# Editing a minibinder against a phage tail terminator protein

The target was a phage tail terminator protein from Chromobacterium.

Target sequence: MIYSSIDLLFRTIAERLEQRGVGKVGVDVFALHMPEDAVRGVLLRNNFNPSKIDYELPGYREAKVVAVCRGESYPDVYELADQVCRALHLENERLGRLHFNHLRPDTEPNAYPTQASGLYEALVTLSANYVIF

Starting binder sequence: MNAFEEVYELVKDDEDLARLAKLGIKILRRKRKNSERILDVVRFIFRAIIKIMRQKGKDEKVIEEVIRIARRYFRERGLDFEVDN

The two are predicted to dock like this:
Amino acid sequence: MIYSSIDLLFRTIAERLEQRGVGKVGVDVFALHMPEDAVRGVLLRNNFNPSKIDYELPGYREAKVVAVCRGESYPDVYELADQVCRALHLENERLGRLHFNHLRPDTEPNAYPTQASGLYEALVTLSANYVIF
Amino acid sequence: MNAFEEVYELVKDDEDLARLAKLGIKILRRKRKNSERILDVVRFIFRAIIKIMRQKGKDEKVIEEVIRIARRYFRERGLDFEVDN
Repeated sequence: MIYSSIDLLFRTIAERLEQRGVGKVGVDVFALHMPEDAVRGVLLRNNFNPSKIDYELPGYREAKVVAVCRGESYPDVYELADQVCRALHLENERLGRLHFNHLRPDTEPNAYPTQASGLYEALVTLSANYVIF
Repeated sequence: MNAFEEVYELVKDDEDLARLAKLGIKILRRKRKNSERILDVVRFIFRAIIKIMRQKGKDEKVIEEVIRIARRYFRERGLDFEVDN
């Protein structure tokens, strides 16, 4: 049994974003940590609520993921967030070793200024229901 | 023999499909009650197997047999099974 699937989920989502032209993994698409000096990019992180393991449903997971979209203006952030939402809205689809019942945005992006001068961020919360096979 | 054991016999030569069928086998062997949640995940796994079979270009007669197994499983429980693309 795989107990920790979140790292595989992040890699899978990041690769999907790259495949769909949203960004490049390691350049402007990141998991868990974004460089402090990045002026543009997407950071994938958990929402600090770990996914539960249901032993009656082995291999099945329900997860929440946050995509933090950073940019130098409101229009840049909204465009990036829309690209993320479109790339990560799918149903009954295999990505690598995961098969998603769904992966989808839960909330409309709403951009806000960051503490860093001249930068903006918007959060996209994603629901992921999937099996690992 | 449960429904996913029947599916496994049809797809066991394909490693990906066999792994999915085995997940279904484990779920059906462990079920303690027919909860809506368990039925939703069972439906999802059938749909996953069918979609991957179509994407891999498997024999349409074998795909139809998997669909028939899924439809029977849900019909026995008073439910329909719809096949998507």

All structures and outcomes here were computed by structure prediction, and none was measured in a laboratory.

## 1. Leu20→Glu/Lys51→Trp

In the starting binder, Leu20 on helix 2 rested against the target's Phe133. Lys51, on helix 3, lay against the target's Asn92, hydrogen-bonded to its backbone and formed a salt bridge with Glu93.

Predicted affinity was much lower, and the variant could not be placed reliably. Charge beside an aromatic ring and the loss of lysine's polar bonds were both plausible causes.

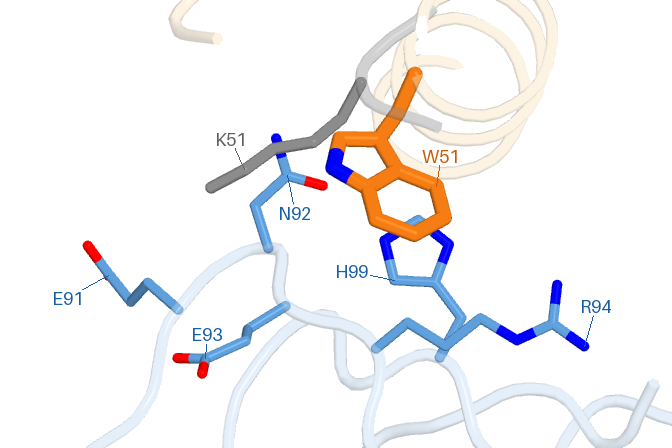
Lys51→Trp near the target's Asn92, Glu93 and Arg94, with the old side chain gray, the new one orange and target residues blue. The close-ups each come from a single predicted structure, whose polar contacts are dashed; the text goes by what most predictions agree on, which may be fewer bonds.

## 2. Ile45→Lys/Gln55→Ser

On binder helix 3, Ile45 only grazed the target's Val131, and Gln55 its Glu93.

The variant was predicted to bind far worse, with no dependable bound structure. Such light contacts explained little, though lysine may have suited the nonpolar surroundings of Val131 poorly.

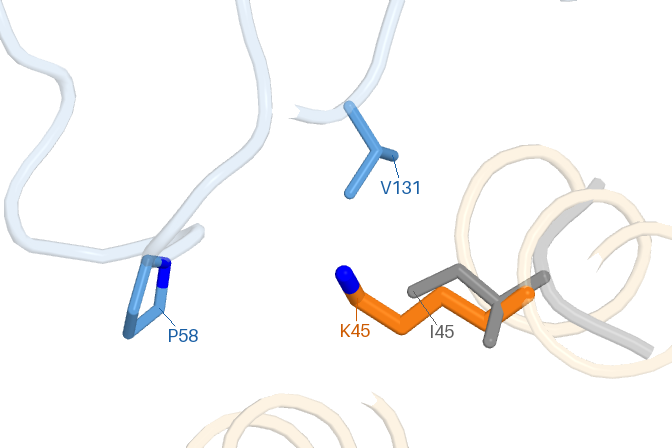
Ile45→Lys with the target's Pro58 and Val131.

## 3. Arg37→Lys/Val41→Ala

The binder's Arg37, on helix 3, formed salt bridges with the target's Asp54 and Glu62 and leaned on Leu57. One turn along, Val41 touched the target's Leu57 and Tyr60.

Together the edits were predicted to be very harmful. Lys37 kept Asp54 and Leu57 but lost Glu62, while Ala41 kept only Tyr60. Shortening both side chains may have loosened this end of the interface, but neither edit could be blamed individually.

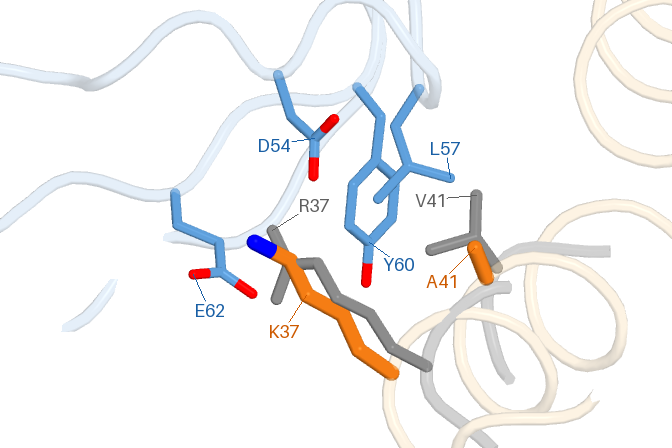
Arg37→Lys/Val41→Ala with the target's Asp54, Leu57, Tyr60 and Glu62.

## 4. Leu20→Ile/Ala48→Pro

The binder's Leu20 met the target's Phe133, and Ala48, within helix 3, sat against the target's His99.

Predicted affinity fell steeply, and no trustworthy complex emerged. Proline cannot donate a helix's backbone hydrogen bond, making it the likelier culprit, although isoleucine's different branching could also have mattered.

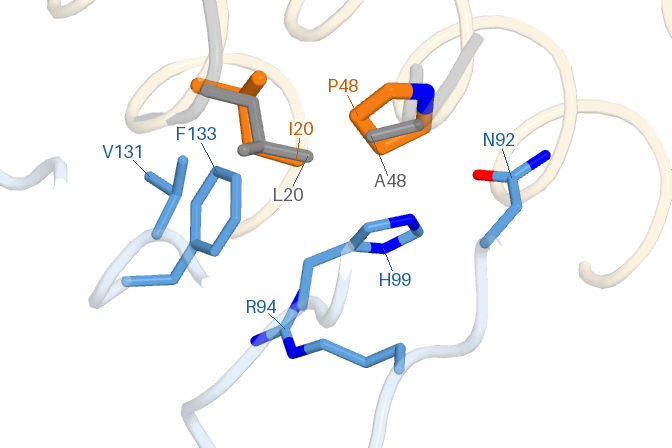
Leu20→Ile/Ala48→Pro near the target's His99, Val131 and Phe133.

## 5. Arg32→Glu/Arg37→Ile

Arg32, in a binder loop, brushed the target's Glu56, while Arg37 paired with its Asp54 and Glu62.

This variant was predicted to bind much worse. Neither new residue held a steady target contact, though the binder's Arg30 picked up Asp54. Removing two positive charges and adding a negative one probably made a poor match for this acidic region.

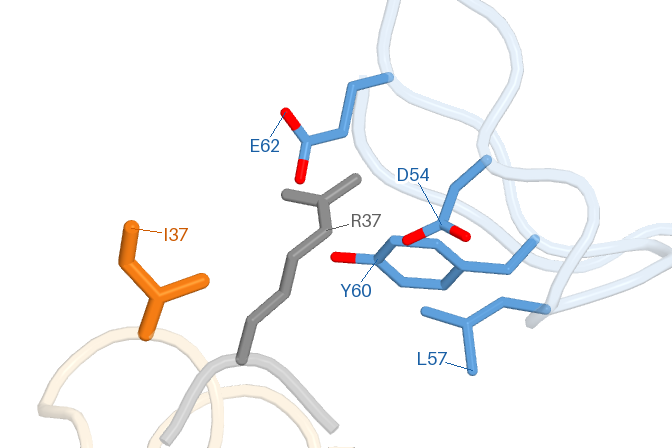
Arg37→Ile with the target's Asp54, Leu57, Tyr60 and Glu62.

## 6. Leu23→Val/Ala48→Phe

Leu23, on binder helix 2, lightly touched the target's Pro58, Gly59 and Val131 through Phe133. The binder's Ala48 lay against the target's His99.

The pair was predicted to be strongly harmful, leaving the binder's position uncertain. A phenyl ring may have been too large for the space alanine had occupied.

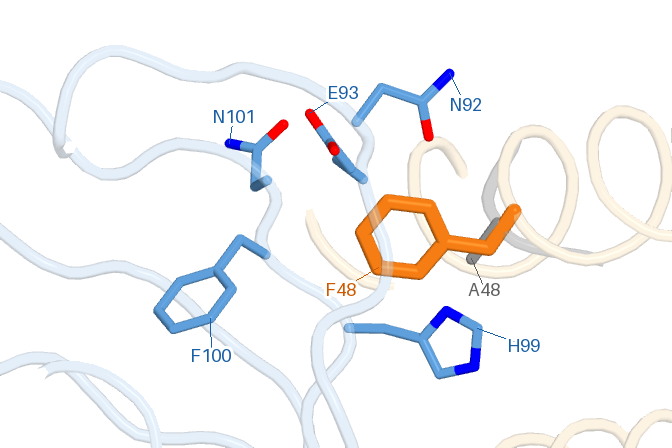
Ala48→Phe near the target's Asn92, His99 and Asn101.

## 7. Leu23→Phe/Arg37→Ser

The binder's Leu23 skimmed the surface around the target's Val131, and Arg37 bridged the target's Asp54 and Glu62.

Predicted affinity was far lower. Phe23 settled against the target's Leu57, Tyr60 and Val131, but Ser37 had no lasting contact. The extra packing may have failed to offset the lost salt bridges, or the ring may itself have displaced its neighbors. The starting binder remained the best design so far.

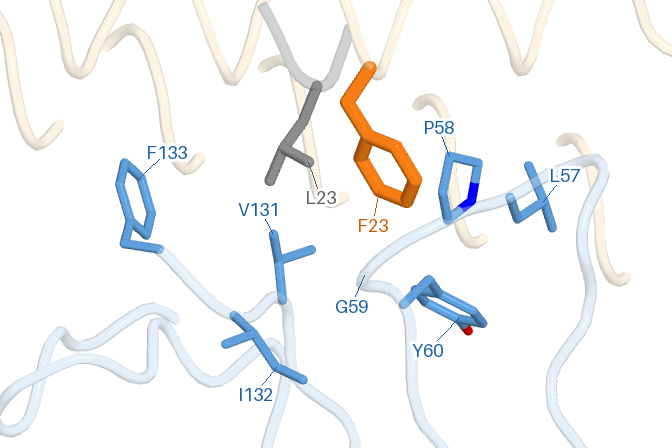
Leu23→Phe with the target's Leu57, Tyr60 and Val131.

## 8. Leu23→Val/Asp84→Pro

The binder's Leu23 had only glancing contacts, including the target's Val131. Asp84, in the binder's tail, lay near the target's like-charged Glu91.

The variant was predicted to bind better and became the best design so far, carrying both edits forward. Val23 packed against Val131, and Pro84 just reached the target's Asn92. The binder's Ile45 also gained Val131, and Ile38 met the target's Glu56 and Leu57. Closer seating, relief of charge repulsion or both could have helped. Valine's presence here also pointed to Phe48 as the likely problem in variant 6.

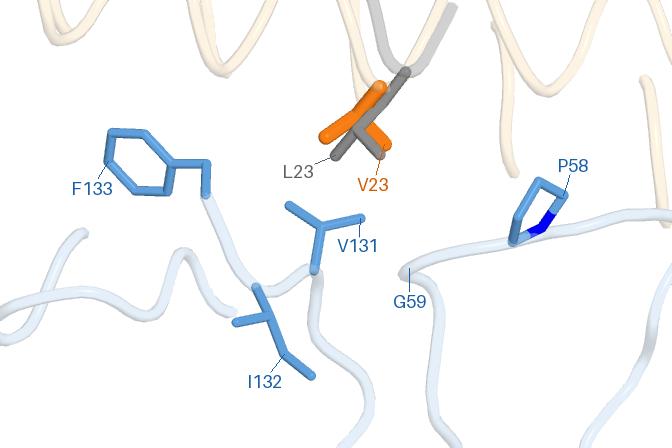
Leu23→Val with the target's Pro58, Gly59, Val131 and Phe133.

## 9. Arg30→Asn/Lys31→Tyr

In the loop after binder helix 2, Arg30 rested on the target's Pro58, and Lys31 grazed its Glu56.

Predicted affinity dropped well below that of the best design so far. Asn30 only brushed the target's Tyr55 and Pro58, and Tyr31 stayed marginal. Farther away, the binder's Asp16 lost a salt bridge to the target's Arg97. The loop probably benefited from long, positive side chains near the target's acidic residues.

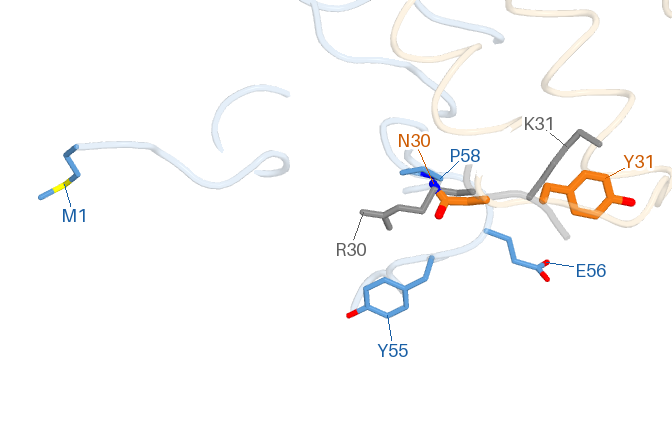
Arg30→Asn/Lys31→Tyr with the target's Tyr55, Glu56 and Pro58.

## 10. Phe44→Ala/Ala48→Glu

Phe44, on binder helix 3, spread across the target's Tyr60, His99, Phe100, Asn101, Tyr130 and Val131. The binder's Ala48 also touched His99.

These edits were predicted to be highly harmful. The binder shifted: Ala44 met the target's His99, Val131 and Phe133, while Glu48 touched Phe133 and paired with Arg94, which the binder's Asp16 lost. Shrinking one central side chain while enlarging and charging another apparently upset the fit, despite the new salt bridge.

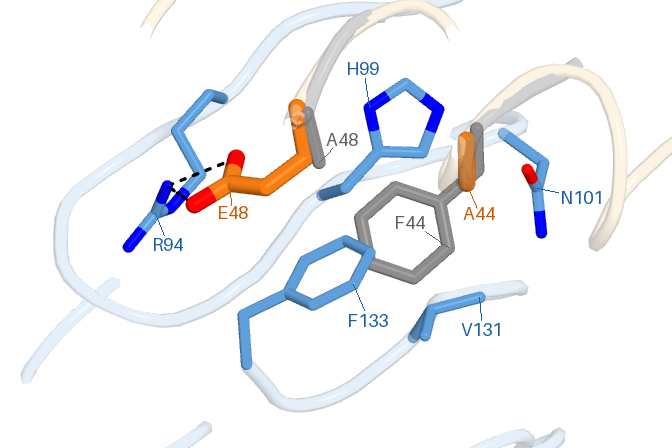
Phe44→Ala/Ala48→Glu near the target's Arg94, His99, Val131 and Phe133, with the old binder laid onto the new pose.

## 11. Arg32→Tyr/Val41→Met

The binder's Arg32 made passing contact with the target's Glu56, and Val41 lay against its Leu57 and Tyr60.

The variant was predicted to bind worse. Tyr32 found no stable partner, Met41 retained only Tyr60, and the binder's Ile27 left the target's Pro58. Methionine's length may have pushed the surfaces apart, or the lost positive charge may have mattered.

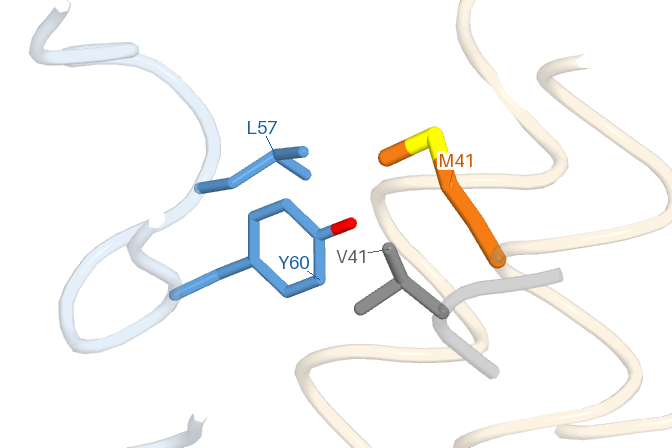
Val41→Met with the target's Leu57 and Tyr60.

## 12. Arg37→Met/Phe44→Glu

The binder's Arg37 held the target's Asp54 and Glu62, while Phe44 covered the patch around its Tyr60, His99 and Val131.

Predicted affinity was much lower, and no credible binding arrangement was found. Methionine could not form salt bridges, and glutamate would probably have been costly to bury against that largely uncharged patch.

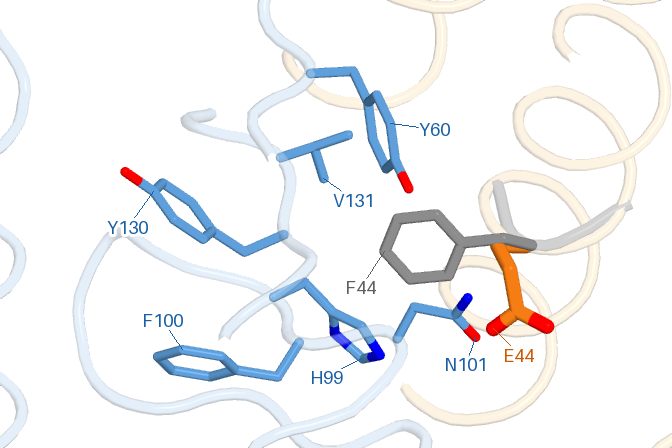
Phe44→Glu near the target's Tyr60, His99, Asn101 and Val131, with the variant laid onto the earlier design's pose.

## 13. Val41→Ala/Phe44→Val

The binder's Val41 touched the target's Leu57 and Tyr60, and Phe44 reached from Tyr60 across to His99 and Val131.

Predicted affinity was higher, so this became the best design so far and both edits were kept. Ala41 retained Tyr60, Val44 met Tyr60 and Asn101, and the binder's Lys51 gained His99. The binder's Ile38 and Ile52 lost contacts. Smaller nonpolar side chains may have let helix 3 sit more comfortably, though the contacts alone did not explain the gain. Ala41 had also appeared in variant 3, so its effect may have depended on its neighbors.

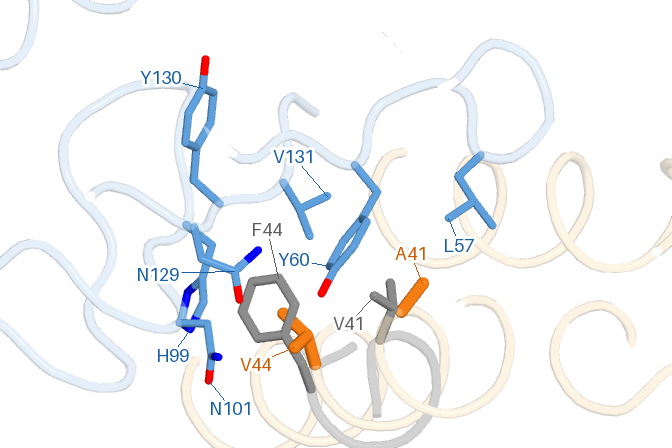
Val41→Ala/Phe44→Val with the target's Leu57, Tyr60, His99 and Asn101.

## 14. Arg37→Lys/Arg47→Lys

On binder helix 3, Arg37 paired with the target's Asp54 and Glu62 and touched Leu57. Arg47 rested on the target's Asn92.

The pair was predicted to be harmless but brought no real gain, and was not kept. Lys37 retained Leu57 without either salt bridge, while Lys47 kept Asn92 and hydrogen-bonded to the target's Asn101. Either that bond compensated or, in this design, positive charge at position 37 was sufficient without direct pairing.

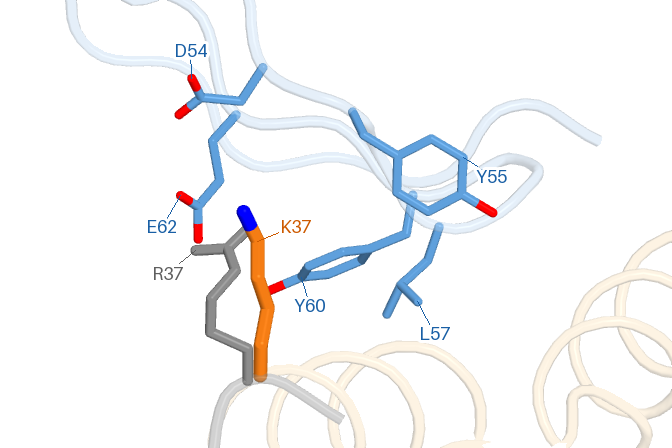
Arg37→Lys with the target's Asp54, Leu57 and Glu62.

## 15. Asp16→Arg/Val23→Tyr

Asp16, on binder helix 2, formed a salt bridge with the target's Arg94 and touched Phe133. The binder's Val23 nestled against the target's Gly59, Val131 and Phe133.

The variant was predicted to bind far worse and had no reliable placement. Arginine could have repelled Arg94, and tyrosine could have crowded valine's compact site.

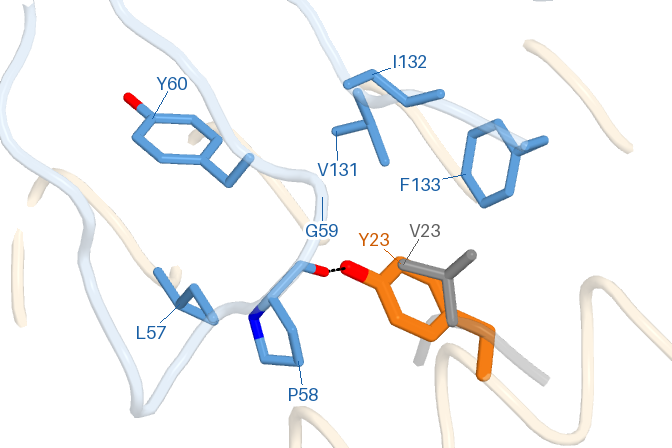
Val23→Tyr near the target's Gly59, Val131 and Phe133.

## 16. Leu20→Phe/Lys33→Tyr

The binder's Leu20 packed against the target's Phe133, whereas Lys33, in a binder loop, had no consistent target contact.

Predicted affinity was sharply lower. Phe20 reached the target's His99 and Val131 as well as Phe133, but the binder's Lys51 lost His99. Tyr33 stayed out of contact. The ring may have wedged the surfaces apart, though the loop's lost charge could also have contributed.

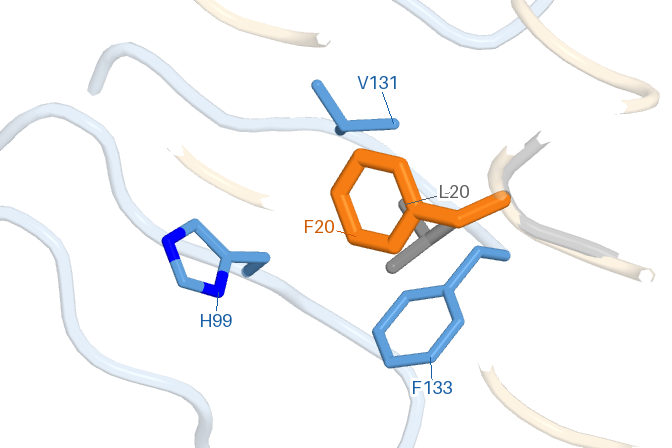
Leu20→Phe with the target's His99, Val131 and Phe133.

## 17. Lys26→Arg/Ala41→Asp

Lys26, on binder helix 2, just reached the target's Pro58, and the binder's Ala41 sat against the target's Tyr60.

The edits were predicted to be severely harmful, and the model found no convincing complex. Burying aspartate against Tyr60 seemed a likelier cause than exchanging one positive residue for another.

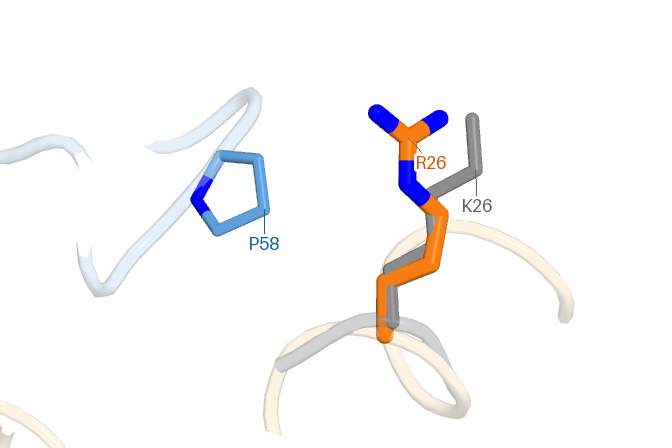
Lys26→Arg with the target's Pro58, the variant laid onto the earlier design's pose.

## What this target wants from a binder

The best design overall was variant 13, carrying Leu23→Val/Val41→Ala/Phe44→Val/Asp84→Pro. It was predicted to bind better than the start, with a confidently modelled interface.

Final binder sequence: MNAFEEVYELVKDDEDLARLAKVGIKILRRKRKNSERILDAVRVIFRAIIKIMRQKGKDEKVIEEVIRIARRYFRERGLDFEVPN

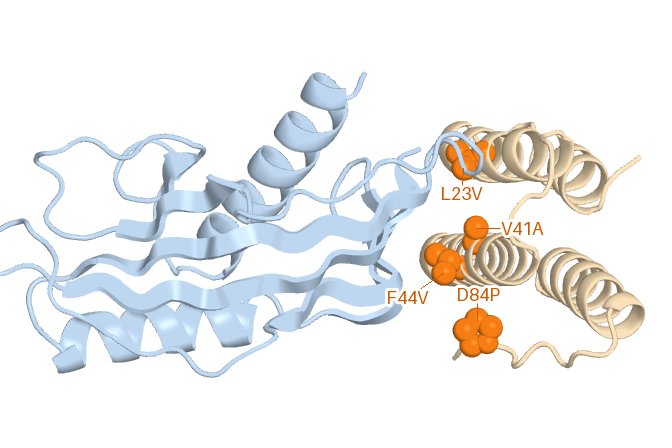
The final complex, with the target pale blue, the binder pale orange and side chains that differ from the start as orange spheres.

Because edits came in pairs, preferences at single positions remained inferences. At the center, the predictions favored small or medium nonpolar binder residues. Leu20, Val23 and Ile45 covered the target's Val131 and Phe133, Ile27 met its Leu57 and Pro58, Ala41 and Val44 met Tyr60, and Ala48 met His99.

Around the edge, the predictions favored complementary charges and hydrogen bonds. The binder's Asp16 faced the target's Arg94, Arg37 faced Asp54 and Glu62, and Arg30 and Lys51 bonded to the backbone of the target's Tyr55 and Asn92, respectively. Position 37 appeared to need positive charge, with lysine tolerated in one setting, while position 84 may have been better without an acid.

The predictions argued against charges at binder positions 20, 41, 44, 45 and 48, aromatic rings at 20, 23 and 48, proline at 48, and removing positive charge from the loop at 30–33. They favored a close fit of compact side chains over added bulk, even where the bulk made more contacts.